The target is an NADPH-dependent FMN reductase-like domain-containing protein from Lactobacillaceae: MKYLFINASANPGGTTANLAGQLLKGKDYETFNLADYHIYPLGQENTSNDQFNELCGQVRKADVLIIGTPVYWSSMSAYMKIMIDRMTNVMGENNPFSGKNLYLIIDGSAPQDTIPHVKHVWEHVSRRFNMNFKKTVTNV

The starting binder is a nanobody, numbered sequentially along its chain: QVQLVETGGGLVQPGGSLRLSCAASGFTLGLFSFGWARQVPGKGLEWVSRISTEGNTYYQDSVKGRFTISRDNAKSTVYLQMNSLKPEDTAVYYCAKLEDDDFDPDILWGQGTQVTVSS

Structure prediction before any mutation:
Amino acid sequence: MKYLFINASANPGGTTANLAGQLLKGKDYETFNLADYHIYPLGQENTSNDQFNELCGQVRKADVLIIGTPVYWSSMSAYMKIMIDRMTNVMGENNPFSGKNLYLIIDGSAPQDTIPHVKHVWEHVSRRFNMNFKKTVTNV
Amino acid sequence: QVQLVETGGGLVQPGGSLRLSCAASGFTLGLFSFGWARQVPGKGLEWVSRISTEGNTYYQDSVKGRFTISRDNAKSTVYLQMNSLKPEDTAVYYCAKLEDDDFDPDILWGQGTQVTVSS
Repeated sequence: MKYLFINASANPGGTTANLAGQLLKGKDYETFNLADYHIYPLGQENTSNDQFNELCGQVRKADVLIIGTPVYWSSMSAYMKIMIDRMTNVMGENNPFSGKNLYLIIDGSAPQDTIPHVKHVWEHVSRRFNMNFKKTVTNV
Repeated sequence: QVQLVETGGGLVQPGGSLRLSCAASGFTLGLFSFGWARQVPGKGLEWVSRISTEGNTYYQDSVKGRFTISRDNAKSTVYLQMNSLKPEDTAVYYCAKLEDDDFDPDILWGQGTQVTVSS
């Protein structure tokens, strides 16, 4: 199994990464910190320096995706939302997300409805991109 | 120093109630599923109840409707509420941290707590 942790935290070395490390204990895994890359919002992608294709390249190599977000202002991070919006660019036959097992980490002391809201977003995304949404985990 | 410690066992009359607690330390409880298993005297170990990371529960038929598993991730504790206890429920009860799906299935066991249902 090839594991990829996609980190949507503004702090690559923070709590979200620590939770991923606990979940993946004893496994080799790759990390993609969204905050370290230039991934522009949908409709504003600059082809000369946009790096969404680098994320897709790593996703294509993986069997299991662990995608983690802190709770920012009662929602997923902007990094996660930008990534979801940009997945529109790869919908279709050359979809690198197809067939992947997906685990969602939600990190933070959220209002009760934030966790099911972010989960519902990824349930919809998973259906549209043919991913196997396995479960949501949280530290609360 | 990862561990599970069960408390709340004891002697109770038939029809009584007990609440078992399983305190977790050294890891984030919310990342994992948990279960309660019991060892009845002269018998093997059997699963009683399980709770997923998302709060979905499973019960052995013999305890369904009488036992309730719950979790409090913020307090790092798993509970087993046992109502309408019968002499057949007499056992050592163990808390277990489960790992499943795409990960290796290593189980972490607690030390166990004795439950005795007797007149």

All structures and binding outcomes here are computational estimates, and none has been measured.

## Serine at position 30

The binder's Gly30, in CDR1, only grazes target Val137 and Thr138. What happens when p.Gly30Ser gives it a small side chain?

The mutant is predicted to bind far worse, and the starting sequence remains the working design. No reliable model of the complex emerges. Perhaps space is tight here, or the loop needs glycine's backbone freedom.

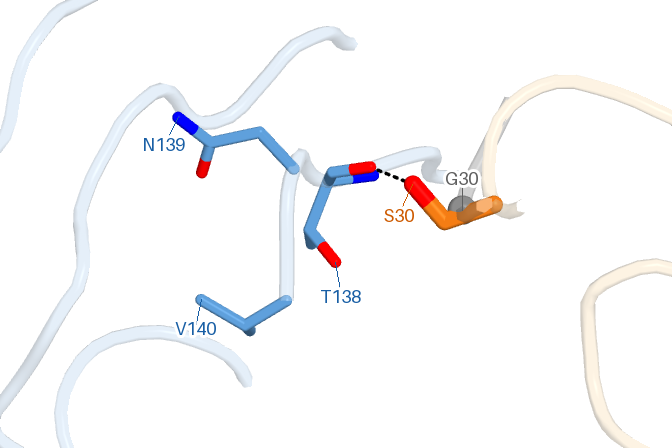
The site of p.Gly30Ser, with the old residue in gray, the new side chain in orange, and target Thr138, Asn139 and Val140 in blue. In every panel, a dashed line is a polar contact in that particular model; the text follows the consensus of the predictions, so the two can differ.

## Glutamine at position 30

How does p.Gly30Gln fare, with a longer, more flexible side chain beside the same target Val137 and Thr138?

It too is strongly disfavored by the calculation. The binder cannot be placed with confidence, and extra reach apparently does not make up for losing glycine.

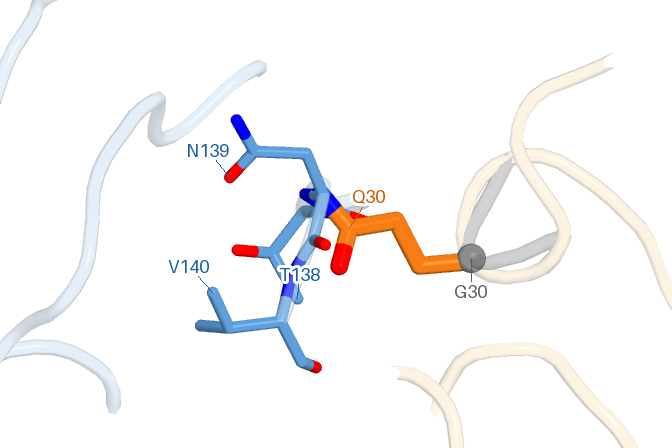
The p.Gly30Gln mutant laid onto the working design's pose, near target Thr138, Asn139 and Val140.

## Glutamine at position 53

In CDR2, binder Thr53 hydrogen-bonds to the backbone of target Thr136 and rests against Val137. Can another polar residue do this job, as in p.Thr53Gln?

The mutation is predicted to weaken binding greatly, leaving no dependable pose. Threonine holds a hydroxyl and a methyl close to its backbone, whereas glutamine's amide probably sits too far out to meet this target strand.

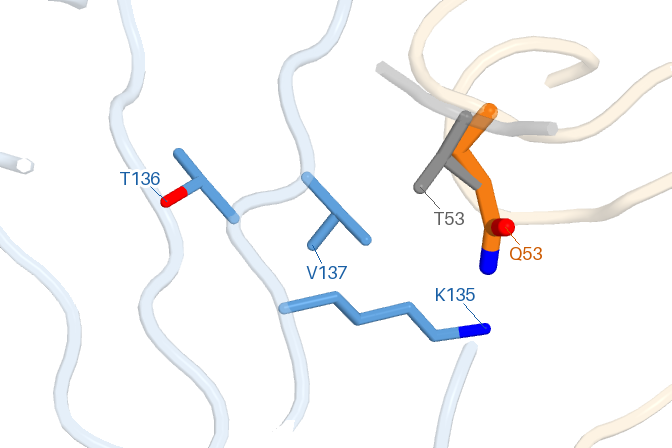
The p.Thr53Gln mutation beside target Lys135, Thr136 and Val137.

## Tryptophan at position 103

The binder's Phe103, in CDR3, nestles among target Tyr3, Leu23, Leu24, Lys27 and Tyr103. What does the larger aromatic ring of p.Phe103Trp do here?

Predicted binding is much worse. The modelled arrangement is too uncertain to show new contacts, but this largely hydrophobic pocket may have room for a phenyl ring and little more.

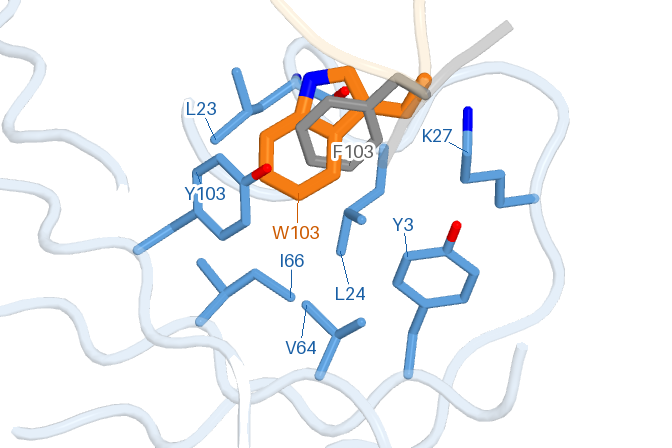
The p.Phe103Trp mutation among target Tyr3, Leu23, Leu24, Lys27, Val64, Ile66 and Tyr103.

## Arginine at position 104

Next along CDR3, binder Asp104 forms a salt bridge with target Lys27. What follows from reversing the charge with p.Asp104Arg?

The mutation is predicted to be harmless, with no real gain, so the working design stays. Arg104 merely brushes Lys27. The bridge probably contributes little, as is common for charge pairs open to water.

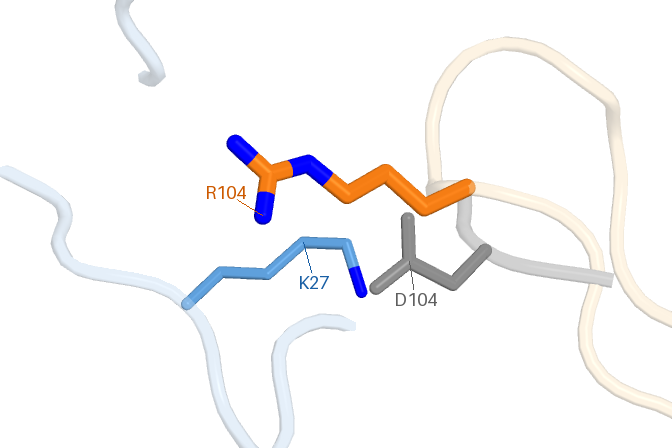
The p.Asp104Arg mutation beside target Lys27.

## Glutamate at position 104

And if p.Asp104Glu keeps the charge that pairs with target Lys27, but moves it one carbon farther out?

Predicted binding is again about the same, and Asp104 is retained. Glu104 hardly meets Lys27, while the backbone of binder Phe103 gains a hydrogen bond to that lysine. Charge at position 104 seems to matter little.

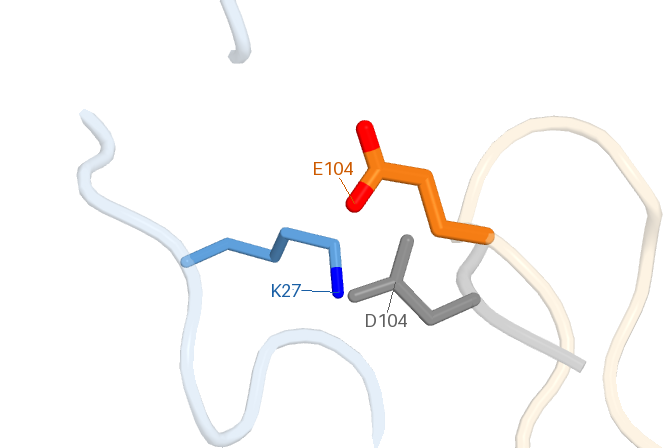
The p.Asp104Glu mutation beside target Lys27.

## Tryptophan at position 53

Return to binder Thr53, bonded to the backbone of target Thr136 and lying against Val137. What comes of trading its hydroxyl for a broad ring with p.Thr53Trp?

The calculation disfavors the mutant, though less severely than p.Thr53Gln. Neither yields a trustworthy pose, which suggests that a compact side chain suits this spot.

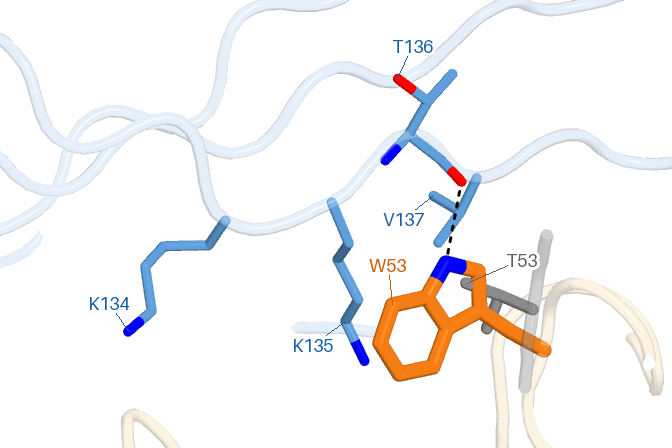
The p.Thr53Trp mutation with target Lys134, Lys135, Thr136 and Val137.

## Glutamine at position 28

Binder Thr28, in CDR1, touches target Leu19 and Asn139 and hydrogen-bonds to Gln22 through both backbone and side chain. How does p.Thr28Gln suit these neighbors?

It is predicted to be very harmful, and no convincing complex is obtained. A likely reason is that glutamine cannot reproduce threonine's combination of packing and hydrogen bonding at short range.

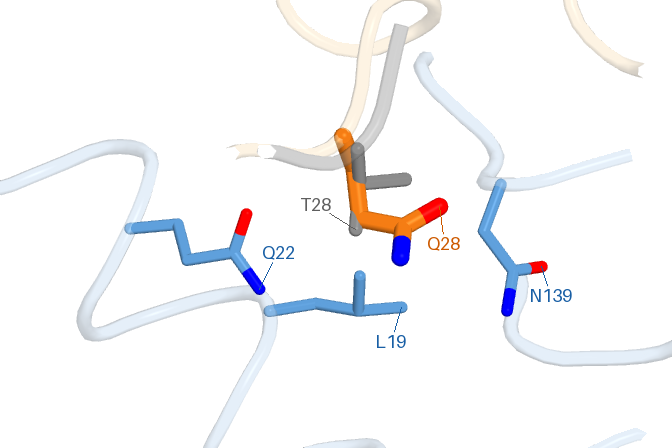
The p.Thr28Gln mutation with target Leu19, Gln22 and Asn139.

## Glutamate at position 101

The binder's Asp101, in CDR3, has no consistent contact with the target. Does the single added methylene of p.Asp101Glu matter?

Yes: the mutant is predicted to bind better and becomes the working design. Glu101 forms a salt bridge with target Lys134, plausibly because the longer acid can reach it. Binder Phe103 also gains contact with target Ile66 and a backbone hydrogen bond to Lys27, while binder Asp104 loses its bridge to that lysine.

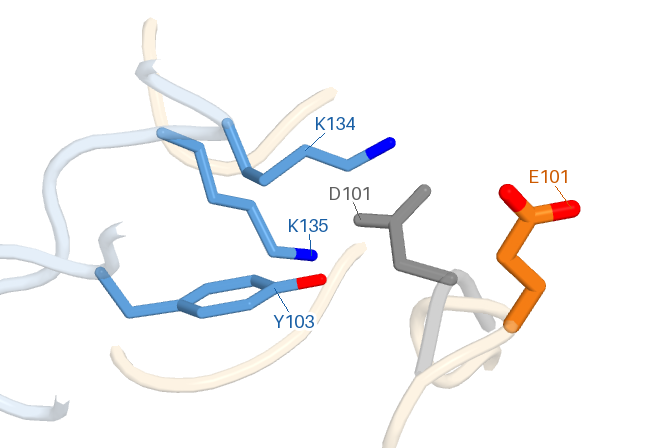
The p.Asp101Glu mutation with target Tyr103, Lys134 and Lys135.

## Glycine at position 31

In CDR1, binder Leu31 lies against target Leu19, Gln22 and Val137. What is the effect of exchanging bulk for flexibility through p.Leu31Gly?

Binding is predicted to weaken sharply, so leucine stays. The mutant's placement is uncertain, but removing this side chain presumably leaves a gap between the target's helix and strand, and may loosen the binder's loop.

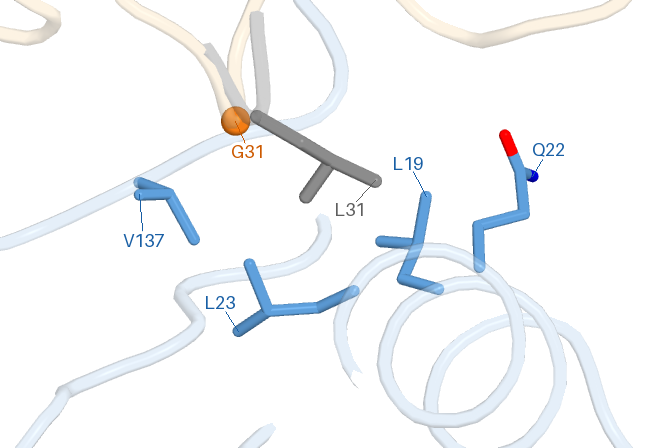
The p.Leu31Gly mutant laid onto the working design's pose, near target Leu19, Gln22, Leu23 and Val137.

## Aspartate at position 33

Binder Ser33, also in CDR1, makes only glancing contact with target Lys135. Where does p.Ser33Asp lead?

The mutation is predicted to strengthen binding and joins Glu101 in the working design. Asp33 forms a salt bridge with Lys135, the likely source of the gain. Elsewhere, binder Phe103 picks up target Val64, and binder Asp100 loses its packing against target Tyr103 and Lys135.

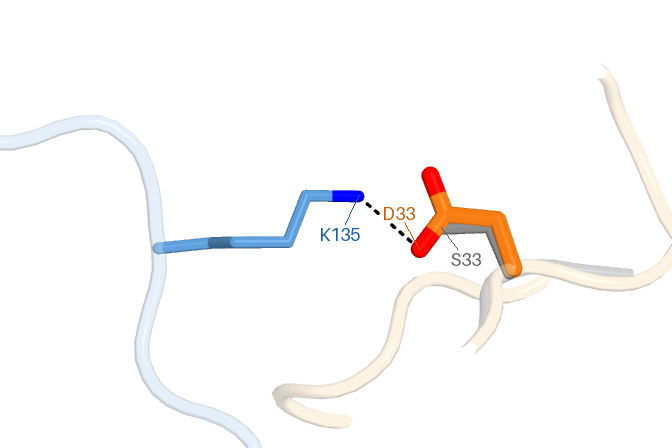
The p.Ser33Asp mutation beside target Lys135.

## Asparagine at position 28

Asparagine is closer to threonine in size than glutamine is. Can p.Thr28Asn maintain the binder's contacts with target Leu19, Gln22 and Asn139?

This mutant is predicted to bind far worse and is set aside. Asn28 keeps one hydrogen bond to Gln22 but loses the backbone bond and the packing. Binder Leu31 gains a backbone hydrogen bond to target Lys135 yet leaves Leu19. The binder also loses Asp33's salt bridge and Asn73's packing against target Val140. Both replacements at position 28 suggest that threonine's short, branched shape helps seat CDR1.

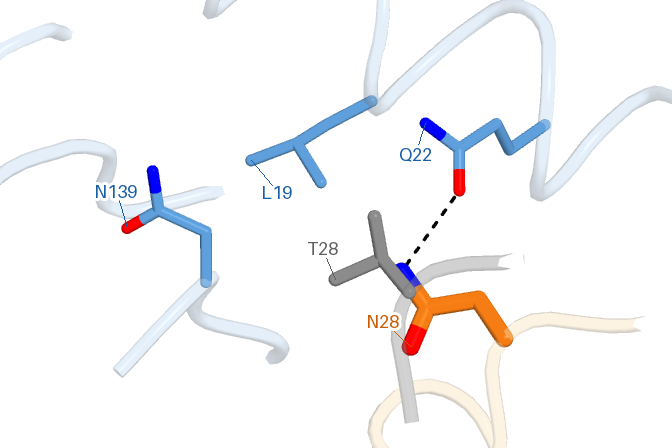
The p.Thr28Asn mutation with target Leu19, Gln22 and Asn139.

## Serine at position 30, in a new background

Binder Gly30 still just skims target Val137 and Thr138. With Asp33 and Glu101 now present, how does p.Gly30Ser fare?

The calculation again disfavors it heavily, and glycine stays. This time contacts can be read: Ser30 hydrogen-bonds to the backbone of target Thr138, while binder Thr28 loses its packing against target Asn139. A side chain here may disturb the loop at a cost that one new bond cannot repay.

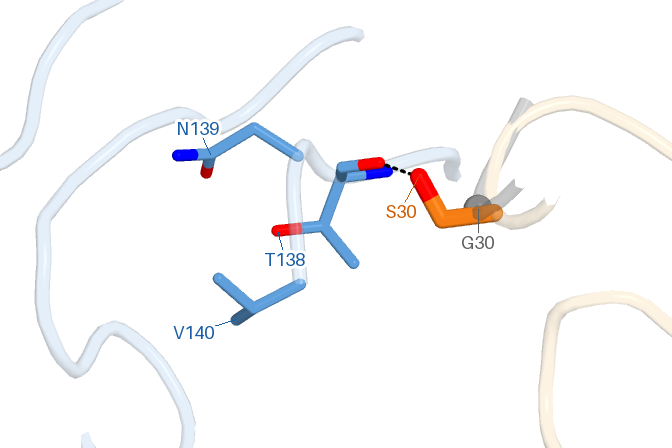
The p.Gly30Ser mutation with target Thr138, Asn139 and Val140.

## Glycine at position 104

In the working design, binder Asp104 no longer has a stable partner on the target. Does removing its side chain with p.Asp104Gly change anything?

The mutation is predicted to be helpful and is carried forward. Gly104 has no stable partner either. Binder Asp100 regains packing against target Tyr103, while binder Phe103 loses target Val64. These contacts do not clearly explain the gain, though glycine might let CDR3 settle more comfortably.

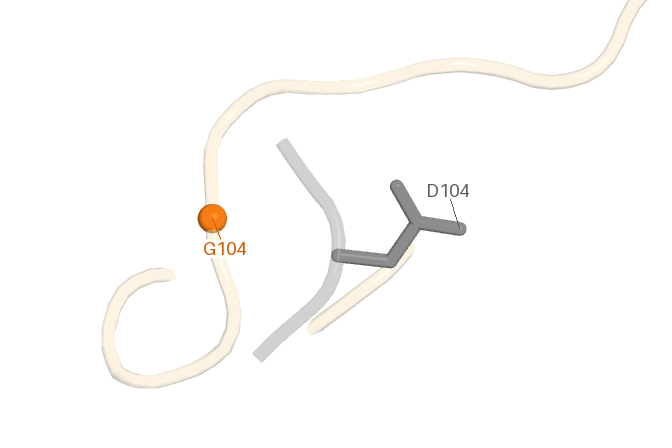
The p.Asp104Gly mutation, with no target residue near enough to be drawn.

## Glycine at position 102

Binder Asp102, in CDR3, fits against target Met1, Val64, Asn101 and Tyr103. Its side chain hydrogen-bonds to the latter two, and its backbone to target Tyr3. What does glycine do here, in p.Asp102Gly?

It is predicted to weaken binding substantially and is not kept. Gly102 only faintly contacts target Tyr3 and Tyr103, and binder Glu101 loses its bridge to target Lys134. The aspartate appears to anchor this stretch of the loop.

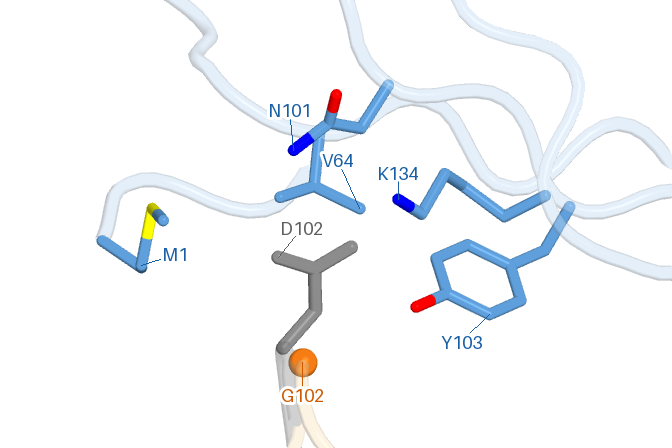
The p.Asp102Gly mutation with target Met1, Val64, Asn101, Tyr103 and Lys134.

## Isoleucine at position 102

Binder Asp102 has both nonpolar neighbors, target Met1 and Val64, and hydrogen-bond partners, target Asn101 and Tyr103. Does the hydrophobic side chain of p.Asp102Ile suit that mixture?

Much worse binding is predicted, so aspartate remains. Ile102 preserves the packing and the backbone bond to target Tyr3, but the side-chain hydrogen bonds disappear, as does binder Glu101's bridge to target Lys134. Filling the space is apparently not enough without the polar bonds.

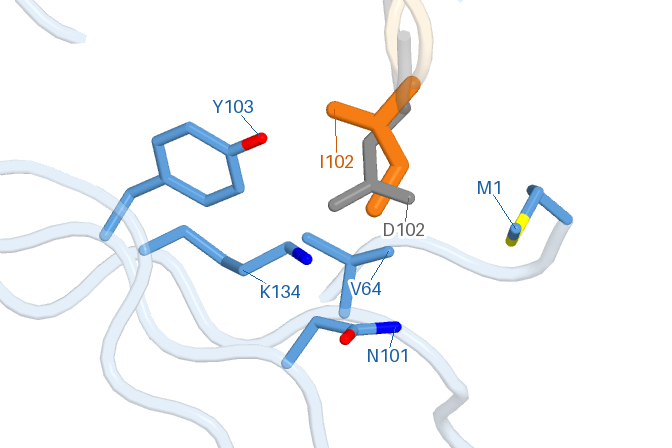
The p.Asp102Ile mutation with target Met1, Val64, Asn101, Tyr103 and Lys134.

## What the target asks of a binder

The best design of the series carries p.Ser33Asp/p.Asp101Glu/p.Asp104Gly. Its interface is modelled with confidence, and it is predicted to bind far better than the start.

Its sequence is: QVQLVETGGGLVQPGGSLRLSCAASGFTLGLFDFGWARQVPGKGLEWVSRISTEGNTYYQDSVKGRFTISRDNAKSTVYLQMNSLKPEDTAVYYCAKLEDEDFGPDILWGQGTQVTVSS

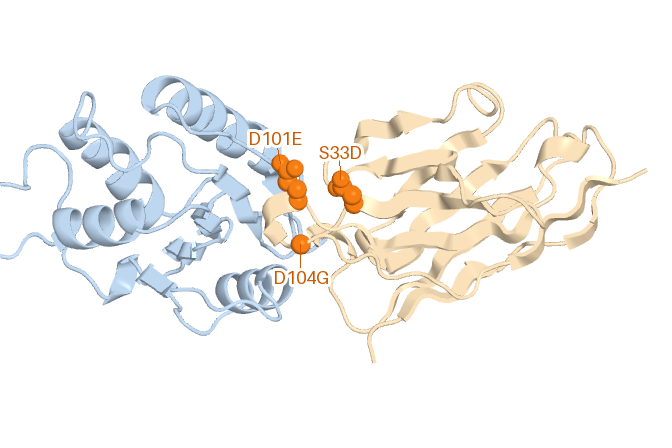
The whole final complex, with the target in pale blue, the binder in pale orange and the side chains that differ from the start as orange spheres.

The predictions favor a close fit in the binder's CDR1 and CDR2: a short, branched Thr28 at target Leu19 and Gln22, no side chain at position 30, a hydrophobic Leu31, and a compact Thr53 bonded to the backbone of target Thr136. In CDR3, they favor Asp102 for its hydrogen bonds to target Asn101 and Tyr103, Phe103 in the hydrophobic pocket, and glycine at position 104.

They also favor acids that reach the target's lysines, with binder Asp33 pairing with Lys135 and Glu101 with Lys134. The model shows binder Glu54 and Asp100 pairing with target Lys119 and Lys135 respectively, although no mutant tests them. A bridge to target Lys27 appears dispensable.

The calculations argue against adding a side chain at binder position 30, enlarging residues 28, 53 or 103, stripping Leu31, or giving up the carboxylate of Asp102.